The surface covered by this binder, a nanobody, is mostly helical and rich in nonpolar and aromatic side chains, with loops at its edge and a few charged groups among them. It belongs to shikimate kinase from Mobiluncus mulieris, an enzyme of the pathway that makes aromatic amino acids. Every structure and outcome below is computed, not measured: these are plausible predictions from a structural model, and none has been verified.

Target sequence: MMASHLALVSLPGAHLVDLARLLGERSGWPVIEVHEAADLLKADLTQPGIWVLPSNILETPVANRVEEFQVEGGRLIFVSMTWEDSWKAATAGMAPHESGLPWRATYRQLARERMRCLRKLADSEVSGNGTLAEVADRIEAEFGGKPV

Starting binder: QVQLVESGGGLVQAGGSLRLSCAVSGRTDDSFVLGWFRQAPGKEREFVAGIGWYDDSSYVADSAKGRFTISRDNAKNSVYLQMDSLKPEDTALYYCAALDIFRTPRGVSADGYDYWGQGTQVTVSS

Computed backbone of the complex, before any changes:
């Protein structure tokens, strides 16, 4: 049984790659970024590391692969955030004419639904509030202080 | 993968009406927005109207406000564009397109839309 591989998931804008890199530096584990949810269909789920998952992992067949990861001893952690912070991060750097403003209400509704579902799928939830180091400390506490 | 198929285009007299349909098939994602774009000869694609796949939010571009209405029928996996009071300047190839709002929440830019139909021609005669 693999003692330590974990996956991080949140809404867009949670800085999960930066968080995973910090955890990797502390633990010596590689960071495995999954850029598209479909890439999970062919991924080697037994590979140890700190996996970063996109948020659209709730529908079959991708959801089945996430469950396989969990059955194989991997832990899925939902790093929580508000929909407002996610929206702000996702729209940062856009010129005003490129703004997604017509879809802000849609984003809110979907983000709230997505977070509710991710909370149900995940093995644990860790607040994403604070500095990356503070969030990393919370994740390490979930593993008894030794995520690797 | 999402597949989009437009229908309902045709030739119509100025002042007339048409209803365009976009049939959506393949993998569904609750974060998708469906939009209608149009492209007249020699011009760039322009946003016409859009609707959230799983909510009641919709938006119609200023050039079409009051004349065009967008709607959705989830039982038929379809999005519709009702076009009333058509003018010759509405003549264009009309495309259905989809974007994943969590990937990029661009509202009206064609660059943000990852999936496109083949288009259906609307021709409005004088």
């Amino acid at each position: 049984m693999m003692a330590s591989h974990l996956a991080l998931v949140s809404l867009p804008g949670a800085h999960l790659v930066d968080l995973a890199r910090l955890l990797g530096e502390r633990s010596g584990w590689p960071v495995i970024e999954v850029h598209e949810a479909a890439d999970l269909l062919k991924a080697d789920l037994t590979q140890p590391g700190i996996w970063v998952l996109p948020s659209n992992i709730l529908e079959t067949p991708v959801a089945n692969r996430v469950e396989e990861f969990q059955v194989e001893g991997g832990r899925l952690i939902f790093v929580s955030m508000t929909w407002e912070d996610s929206w702000k991060a996702a729209t940062a750097g856009m010129a005003p004419h490129e703004s997604g403003l017509p879809w802000r209400a849609t984003y809110r509704q979907l983000a709230r639904e997505r977070m509710r579902c991710l909370r149900k799928l995940a093995d644990s939830e860790v607040s994403g509030n604070g500095t990356l180091a503070e969030v990393a400390d919370r994740i390490e506490a979930e593993f008894g202080g030794k995520p690797v | 993968q999402v597949q989009l198929v437009e229908s309902g285009g045709g030739l119509v007299q100025a002042g007339g009406s048409l209803r365009l349909s976009c049939a959506v098939s393949g993998r569904t994602d609750d974060s998708f927005v469906l939009g209608w774009f149009r492209q007249a000869p020699g011009k760039e694609r322009e946003f016409v109207a859009g609707i959230g796949w799983y909510d009641d939010s919709s938006y119609v571009a200023d050039s079409a406000k009051g004349r065009f209405t967008i709607s959705r029928d989830n039982a038929k996996n379809s999005v519709y564009l009702q076009m009333d009071s058509l003018k010759p300047e509405d003549t264009a190839l009309y495309y259905c397109a989809a974007l994943d709002i969590f990937r990029t929440p661009r509202g009206v830019s064609a660059d943000g839309y990852d999936y496109w139909g083949q288009g259906t021609q609307v021709t409005v005669s004088s």

Numbering runs sequentially along each chain. In the starting design, the binder's third loop (CDR3) does much of the packing. Its Phe102 lies against target Pro12, Tyr107, Leu110, Ala111 and Arg114, its Ile101 against target Trp103, Thr106 and Tyr107, and its Pro105 against target Trp87, Ala90 and Met94. In the second loop (CDR2), Asp55 and Ser57 hydrogen-bond to target Thr106, and Tyr59 packs on target Pro102. In the first loop (CDR1), Val33 packs on target Trp103, while Asp29 and Asp30 form salt bridges with target Arg114.

Each variant below changes the best design so far.

## Variant 1: positions 52, 59 and 104

The swaps are lysine in place of Gly52, serine in place of Tyr59 and tyrosine in place of Thr104. Gly52 only grazes target Trp103, Tyr59 packs on target Pro102, and Thr104 has no steady contact with the target.

Predicted binding is far weaker, so the starting design remains the best. The model offers no trustworthy placement for the new side chains. Serine is too small to replace tyrosine's ring against Pro102, which may be part of the problem.

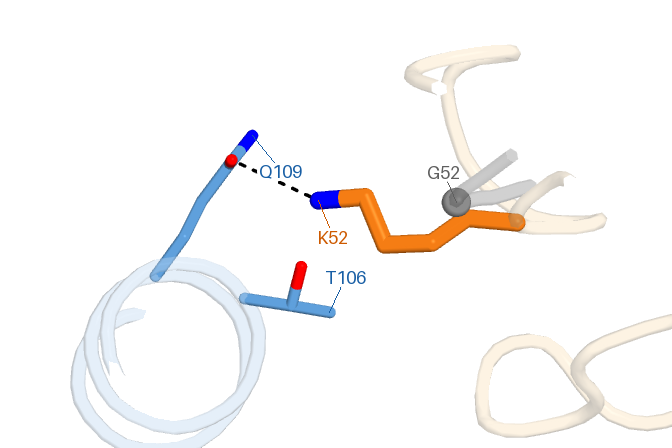
Lysine in place of Gly52, near target Thr106 and Gln109, with the old side chain in gray, the new one in orange and the target's residues in blue. Each close-up shows one of several predicted models, with close polar atoms joined by dashes; the discussion ignores those that don't recur across predictions.

## Variant 2: positions 50 and 100

Here isoleucine comes in place of Gly50 and asparagine in place of Asp100. Gly50, in CDR2, lies at the edge of target Trp103; Asp100, in CDR3, makes no lasting contact.

The pair is predicted to destabilize the complex severely, and neither swap is kept. With the binding arrangement unresolved, new contacts cannot be read. Isoleucine is much bulkier than glycine and may crowd Trp103.

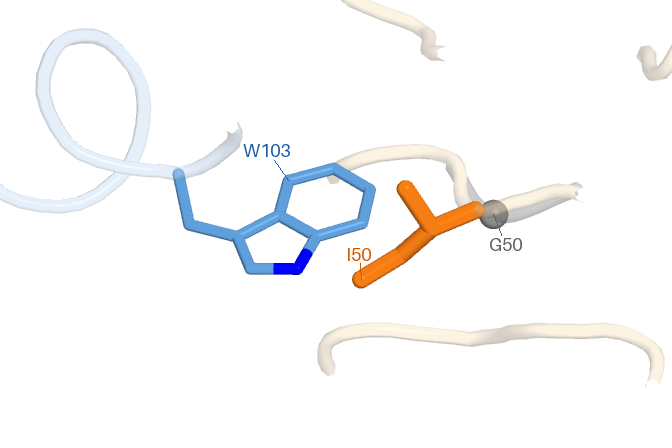
Isoleucine in place of Gly50, laid onto the earlier design's pose beside target Trp103.

## Variant 3: positions 33 and 105

This variant has isoleucine in place of Val33 and valine in place of Pro105. Val33 packs on target Trp103, and Pro105 on target Trp87, Ala90 and Met94.

The predicted effect is positive, and both swaps are carried forward. Ile33 still packs on Trp103. Val105 keeps its old partners and adds target Gly100 and Tyr107, while the binder's Tyr59 now also reaches Trp103. The wider nonpolar contact is a likely reason, though the two swaps are not separated.

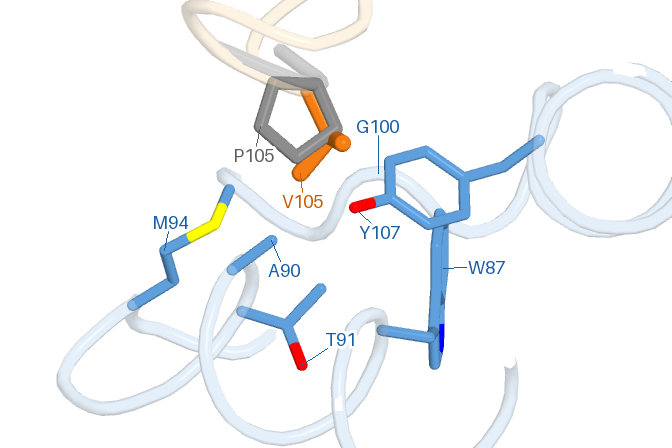
Valine in place of Pro105, among target Trp87, Ala90, Thr91, Met94, Gly100 and Tyr107.

## Variant 4: positions 50, 51 and 58

Aspartate in place of Gly50, serine in place of Ile51 and glycine in place of Ser58 all fall in CDR2. Each of the old residues makes only marginal contact with target Trp103.

Together they are predicted to be highly deleterious, and the best design so far is unchanged. No dependable pose emerges. Aspartate, like the isoleucine tried earlier at position 50, is larger than glycine, so tight space beside Trp103 is one possible cause.

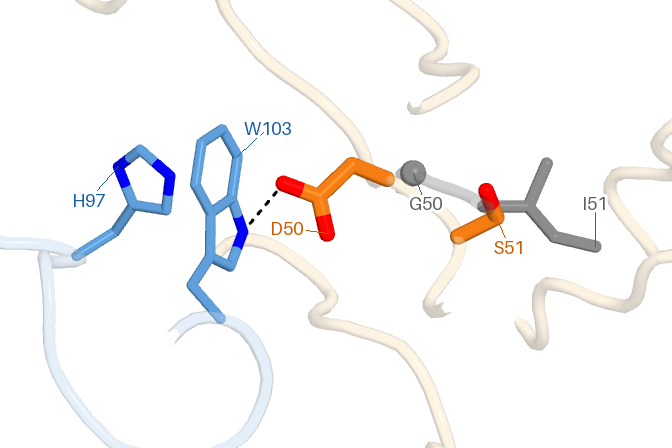
Aspartate in place of Gly50 and serine in place of Ile51, near target His97 and Trp103.

## Variant 5: positions 30, 52, 57 and 109

The four swaps are leucine in place of Asp30, threonine in place of Gly52, alanine in place of Ser57 and aspartate in place of Ser109. Asp30 pairs with target Arg114 but also sits near the like-charged target Glu59. Gly52 skims Trp103, Ser57 hydrogen-bonds to target Thr106, and Ser109 has no steady target contact.

Predicted binding is stronger, and all four swaps join the best design so far. Leu30 makes only light contact with target Leu110, Ala57 loses the hydrogen bond, and Asp109 stays clear of the target. Thr52, however, now packs on Trp103 and Thr106, which may repay those losses. Elsewhere, Ile101 gives up Thr106 and Val105 gives up Gly100.

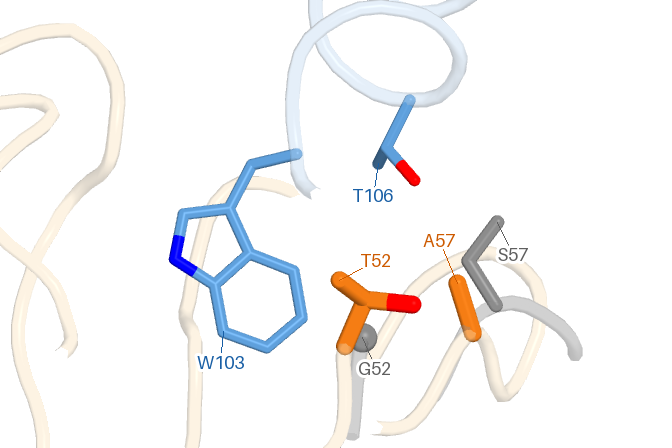
Threonine in place of Gly52 and alanine in place of Ser57, facing target Trp103 and Thr106.

## Variant 6: positions 27, 102 and 105

Histidine comes in place of Arg27, glutamine in place of Phe102 and leucine in place of Val105. Arg27 lightly touches target Glu59 and Thr60. Phe102 packs on Pro12, Tyr107, Leu110, Ala111 and Arg114 of the target, and Val105 on its Trp87, Ala90, Met94, Leu101 and Tyr107.

The predicted effect is strongly negative, and all three swaps are dropped. The new contacts remain undefined. Polar glutamine lacks the aromatic ring that Phe102 lays against this largely nonpolar patch, a probable contributor.

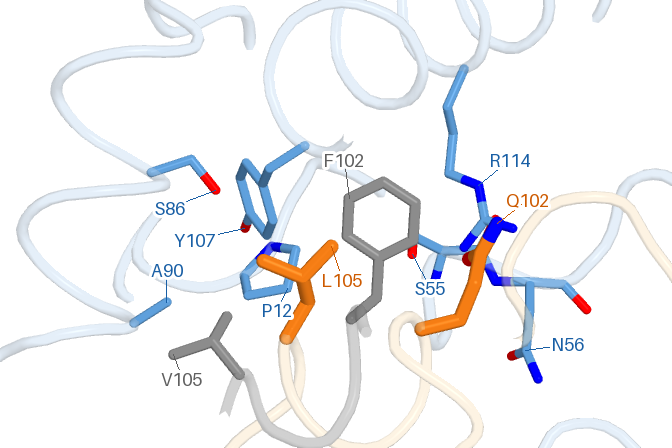
Leucine in place of Val105 and glutamine in place of Phe102, laid onto the earlier design's pose near target Pro12, Ala90, Tyr107 and Arg114.

## Variant 7: positions 58, 101 and 105

The swaps are methionine in place of Ser58, tyrosine in place of Ile101 and leucine in place of Val105. Ser58 has no lasting target contact. Ile101 packs on target Trp103 and Tyr107, next to the patch held by Val105.

This combination is predicted to destabilize the complex by a wide margin, leaving the best design so far in place. Its pose is too uncertain to interpret. Tyrosine is larger than isoleucine and carries a polar hydroxyl, so it may fit poorly between Trp103 and Tyr107.

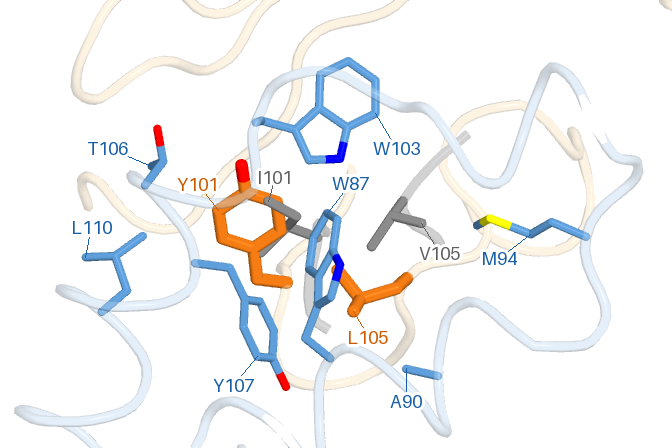
Leucine in place of Val105 and tyrosine in place of Ile101, near target Trp87, Met94, Trp103 and Tyr107.

## Variant 8: positions 101, 103 and 106

Valine in place of Ile101, tryptophan in place of Arg103 and threonine in place of Arg106 all change CDR3. Ile101 packs on Trp103 and Tyr107 of the target. Arg103 forms a salt bridge with target Glu36, and Arg106 forms one with target Glu98 while packing on Met94.

Predicted binding is much weaker, and none of the swaps is retained. The model does not settle on an arrangement. Neither tryptophan nor threonine carries a charge, so the loss of both salt bridges is a reasonable suspect.

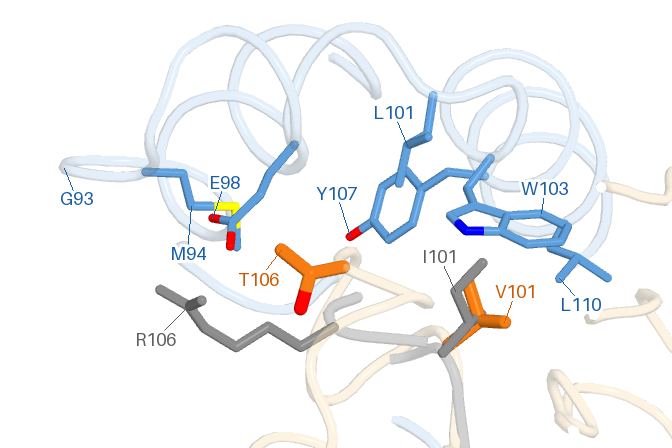
Valine in place of Ile101 and threonine in place of Arg106, near target Met94, Glu98, Trp103 and Tyr107.

## Variant 9: positions 33, 103 and 107

This variant places tryptophan in place of Ile33, aspartate in place of Arg103 and leucine in place of Gly107. Ile33 packs on target Trp103, Arg103 pairs with target Glu36, and Gly107 just brushes Trp103.

The swaps are predicted to be deleterious, plainly but not drastically, and are set aside. The binder shifts on the target. Trp33 and Leu107 both pack on Trp103, and Ser31 and Asp100 gain a hydrogen bond and a salt bridge, respectively, with target Arg114. Asp103 touches nothing steadily; its negative charge cannot pair with Glu36, which may outweigh the gains.

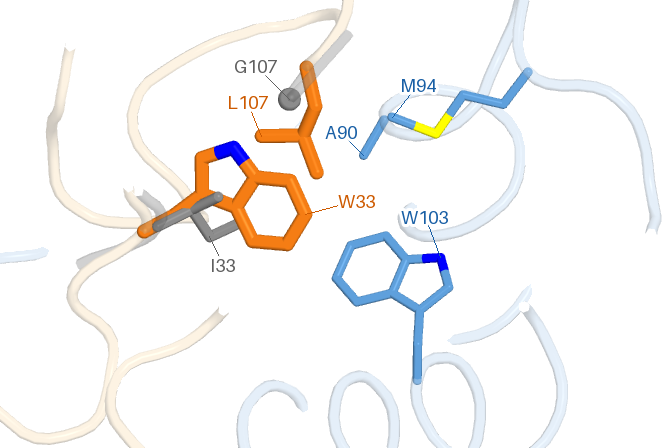
Leucine in place of Gly107 and tryptophan in place of Ile33, with the old binder laid onto the new pose near target Ala90, Met94 and Trp103.

## Variant 10: positions 101 and 102

Two neighbors in CDR3 change: tyrosine in place of Ile101 and aspartate in place of Phe102. Ile101 packs on target Trp103 and Tyr107, and Phe102 covers the patch from Pro12 to Arg114.

The predicted effect is heavily negative, so Ile101 and Phe102 stay. No firm pose is available. Even with Arg114 close by, a charged aspartate probably suits the nonpolar surroundings of Phe102 badly.

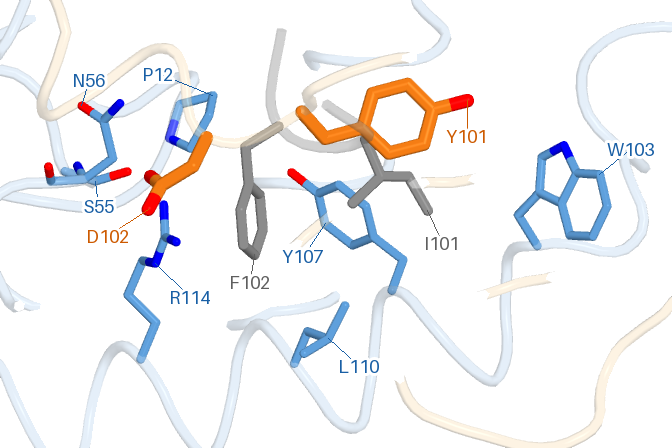
Aspartate in place of Phe102 and tyrosine in place of Ile101, laid onto the earlier design's pose near target Pro12, Trp103, Tyr107, Leu110 and Arg114.

## Variant 11: positions 27, 33 and 55

Lysine comes in place of Arg27, valine in place of Ile33 and threonine in place of Asp55. Arg27 has slight contact with target Glu59 and Thr60, Ile33 packs on Trp103, and Asp55 both packs on and hydrogen-bonds to target Thr106.

The complex is predicted to be strongly destabilized, and the best design so far stands. The new contacts cannot be assigned. Threonine is neutral and may hold Thr106 less firmly than charged aspartate does.

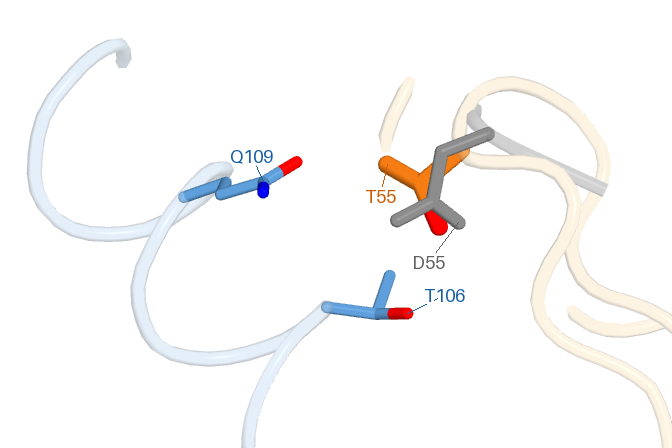
Threonine in place of Asp55, laid onto the earlier design's pose near target Thr106 and Gln109.

## Variant 12: positions 30, 59 and 106

The swaps are tyrosine in place of Leu30, phenylalanine in place of Tyr59 and glutamate in place of Arg106. Leu30 barely meets target Leu110, Tyr59 packs on Pro102 and Trp103, and Arg106 pairs with target Glu98.

Predicted binding drops sharply, and the swaps are not adopted. The pose is again unresolved. Glutamate would bring a negative charge toward Glu98, so repulsion is a likely factor.

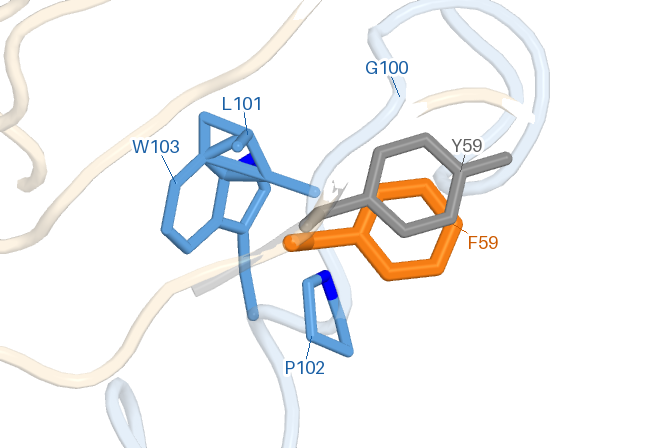
Phenylalanine in place of Tyr59, near target Gly100, Leu101, Pro102 and Trp103.

## Variant 13: positions 59 and 107

Here arginine comes in place of both Tyr59 and Gly107. Tyr59 packs on target Pro102 and Trp103, while Gly107 has only a faint contact with Trp103.

The pair is predicted to be highly deleterious and goes no further. The binder shifts. Arg59 packs on Trp103 and hydrogen-bonds to the backbone of target His97 and Leu101, but Arg107 finds no steady partner. Asp100 gains a hydrogen bond to target Asn56, and Phe102 gains packing on Leu11 and a backbone hydrogen bond to Ser55. Meanwhile Ile101 leaves Trp103, and Val105 leaves Trp87 and Ala90. The new polar contacts seemingly do not repay this lost nonpolar packing.

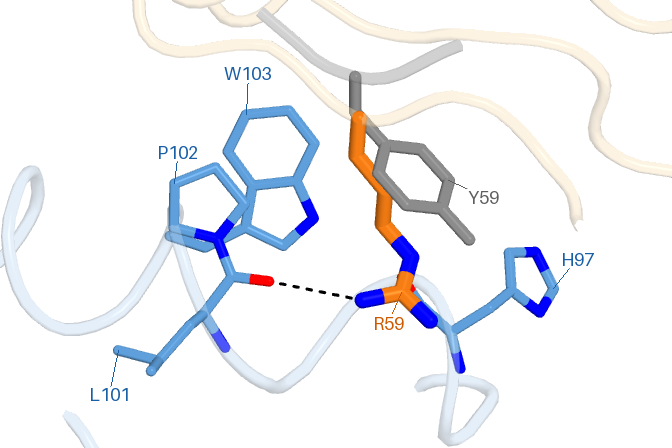
Arginine in place of Tyr59, near target His97, Leu101, Pro102 and Trp103.

## Variant 14: positions 30, 54, 100 and 102

Methionine comes in place of Leu30, serine in place of Tyr54, lysine in place of Asp100 and leucine in place of Phe102. Leu30 and Asp100 have only slight contacts, with target Leu110 and Asn56. Tyr54 packs on target Thr106, Gln109 and Leu110, and Phe102 on its usual patch.

The predicted effect is strongly negative, and the previous residues remain. No reliable contacts can be listed. The variant removes two aromatic rings that pack on the target, which plausibly costs it much of its hold.

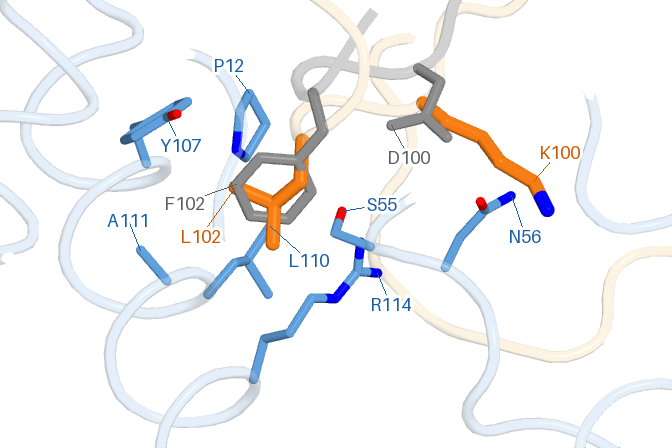
Leucine in place of Phe102 and lysine in place of Asp100, near target Pro12, Asn56, Tyr107, Leu110 and Arg114.

## Variant 15: positions 27, 31, 51 and 101

The swaps are glutamate in place of Arg27, glycine in place of Ser31, asparagine in place of Ile51 and asparagine in place of Ile101. The first three old residues touch the target only lightly: Arg27 at Glu59 and Thr60, Ser31 at Leu110 and Arg114, Ile51 at Trp103. Ile101 packs on Trp103 and Tyr107.

Predicted binding is far weaker, and nothing is carried forward. The model cannot place the variant with confidence. Polar asparagine is probably a poor stand-in for isoleucine between those two aromatic residues.

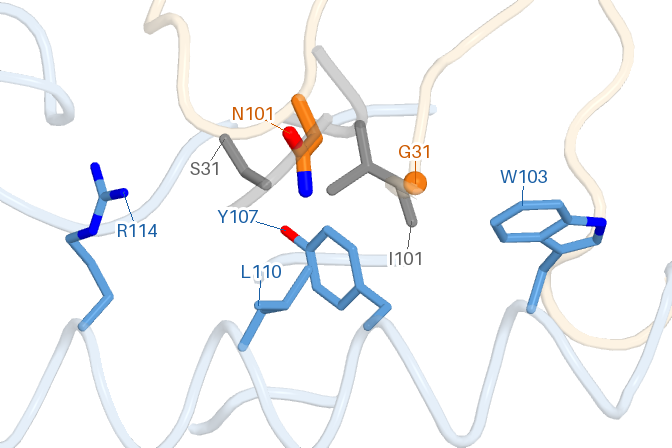
Asparagine in place of Ile101 and glycine in place of Ser31, near target Trp103, Tyr107, Leu110 and Arg114.

## Variant 16: positions 27 and 31

Only CDR1 changes: asparagine in place of Arg27 and glycine in place of Ser31. Both old residues sit at the margin, Arg27 by target Glu59 and Thr60, Ser31 by Leu110 and Arg114.

The two swaps are predicted to destabilize the complex greatly, and both are discarded. Asn27 keeps only a light touch on Thr60, and Gly31 touches what Ser31 did. Asp55 loses its hydrogen bond to Thr106, but these modest changes do not fully explain so large an effect.

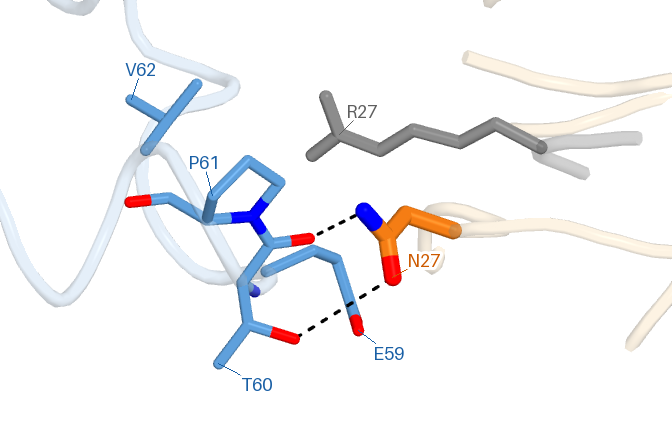
Asparagine in place of Arg27, near target Glu59, Thr60, Pro61 and Val62.

## Variant 17: positions 101, 102, 103 and 105

Four CDR3 residues change: tyrosine in place of Ile101, methionine in place of Phe102, histidine in place of Arg103 and tryptophan in place of Val105. The old residues supply the packing on Trp103 and Tyr107, the cover over Pro12 through Arg114, the salt bridge with Glu36 and the packing around Trp87.

This set is predicted to be severely deleterious, and the best design so far is kept. Its binding arrangement is unclear. Tryptophan is far bulkier than valine and may not fit against Trp87 and Met94.

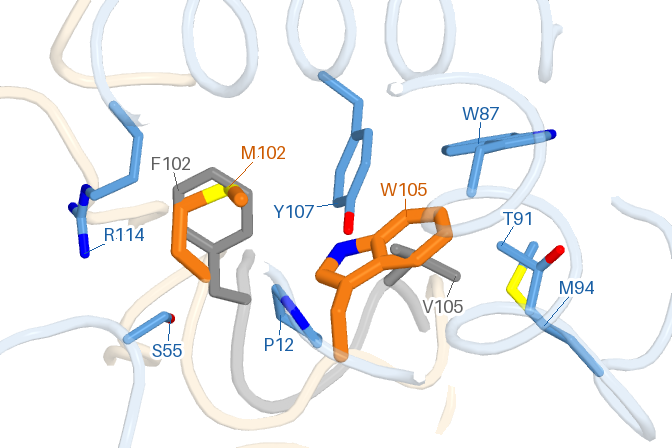
Methionine in place of Phe102 and tryptophan in place of Val105, near target Pro12, Trp87, Met94, Tyr107 and Arg114.

## Variant 18: positions 32, 34 and 112

The swaps are leucine in place of Phe32, isoleucine in place of Leu34 and alanine in place of Gly112. None of the old residues has a steady contact with the target.

Predicted binding is stronger, and all three swaps are carried forward. The new residues do not touch the target either, and Ile101 even loses its packing on Trp103. The contacts therefore do not explain the gain; an effect within the binder itself is possible but not shown.

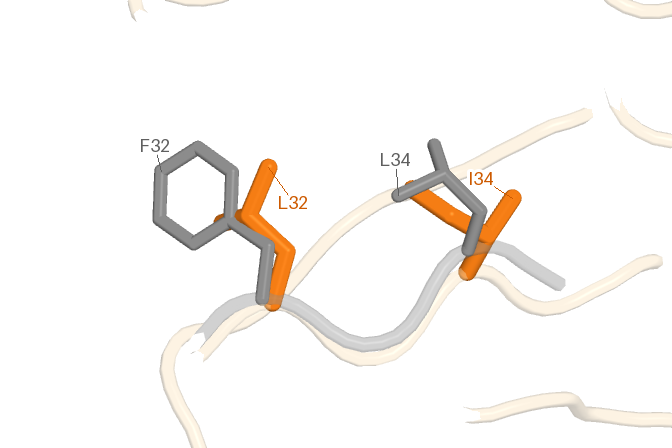
Leucine in place of Phe32 and isoleucine in place of Leu34, with no target residue close enough to be drawn.

## The overall best

The last variant is the overall best, and its predicted binding is far stronger than that of the starting design. It carries Leu30, Leu32, Ile33, Ile34, Thr52, Ala57, Val105, Asp109 and Ala112.

Final binder: QVQLVESGGGLVQAGGSLRLSCAVSGRTDLSLIIGWFRQAPGKEREFVAGITWYDDASYVADSAKGRFTISRDNAKNSVYLQMDSLKPEDTALYYCAALDIFRTVRGVDADAYDYWGQGTQVTVSS

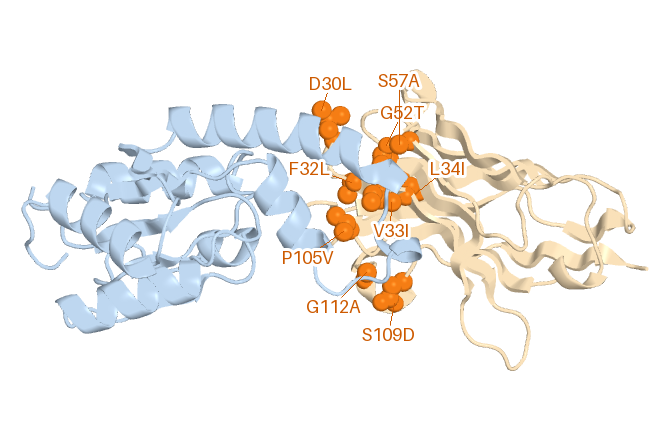
The whole final complex, with the target in pale blue, the binder in pale orange and the side chains that differ from the start as orange spheres.

## What this target wants from a binder

The predictions favor a nonpolar core with well-placed polar contacts around it. Phe102 is central: glutamine, aspartate, leucine and methionine there all appear in much weaker variants, which favors keeping an aromatic ring over Pro12, Tyr107 and Leu110. Ile101 beside Tyr107 also looks best left alone, since tyrosine, valine and asparagine fare no better. At position 105, compact valine is favored against Trp87, Ala90 and Met94, over bulkier leucine or tryptophan.

Around Trp103, the predictions favor isoleucine at 33, threonine at 52 and tyrosine at 59, with glycine kept at 50. Tyr54 and Asp55 are worth keeping near Thr106. Arg106 suits Glu98, and Arg103 may help through Glu36; a negative charge at either position is best avoided.

Some lessons rest on less. Arg27 and Ser31 touch little, yet changing just those two is predicted to be costly. The gains at 32, 34 and 112 come without target contact. Because swaps always came in groups, no single residue's share is settled, and each preference is a prediction still to be tested.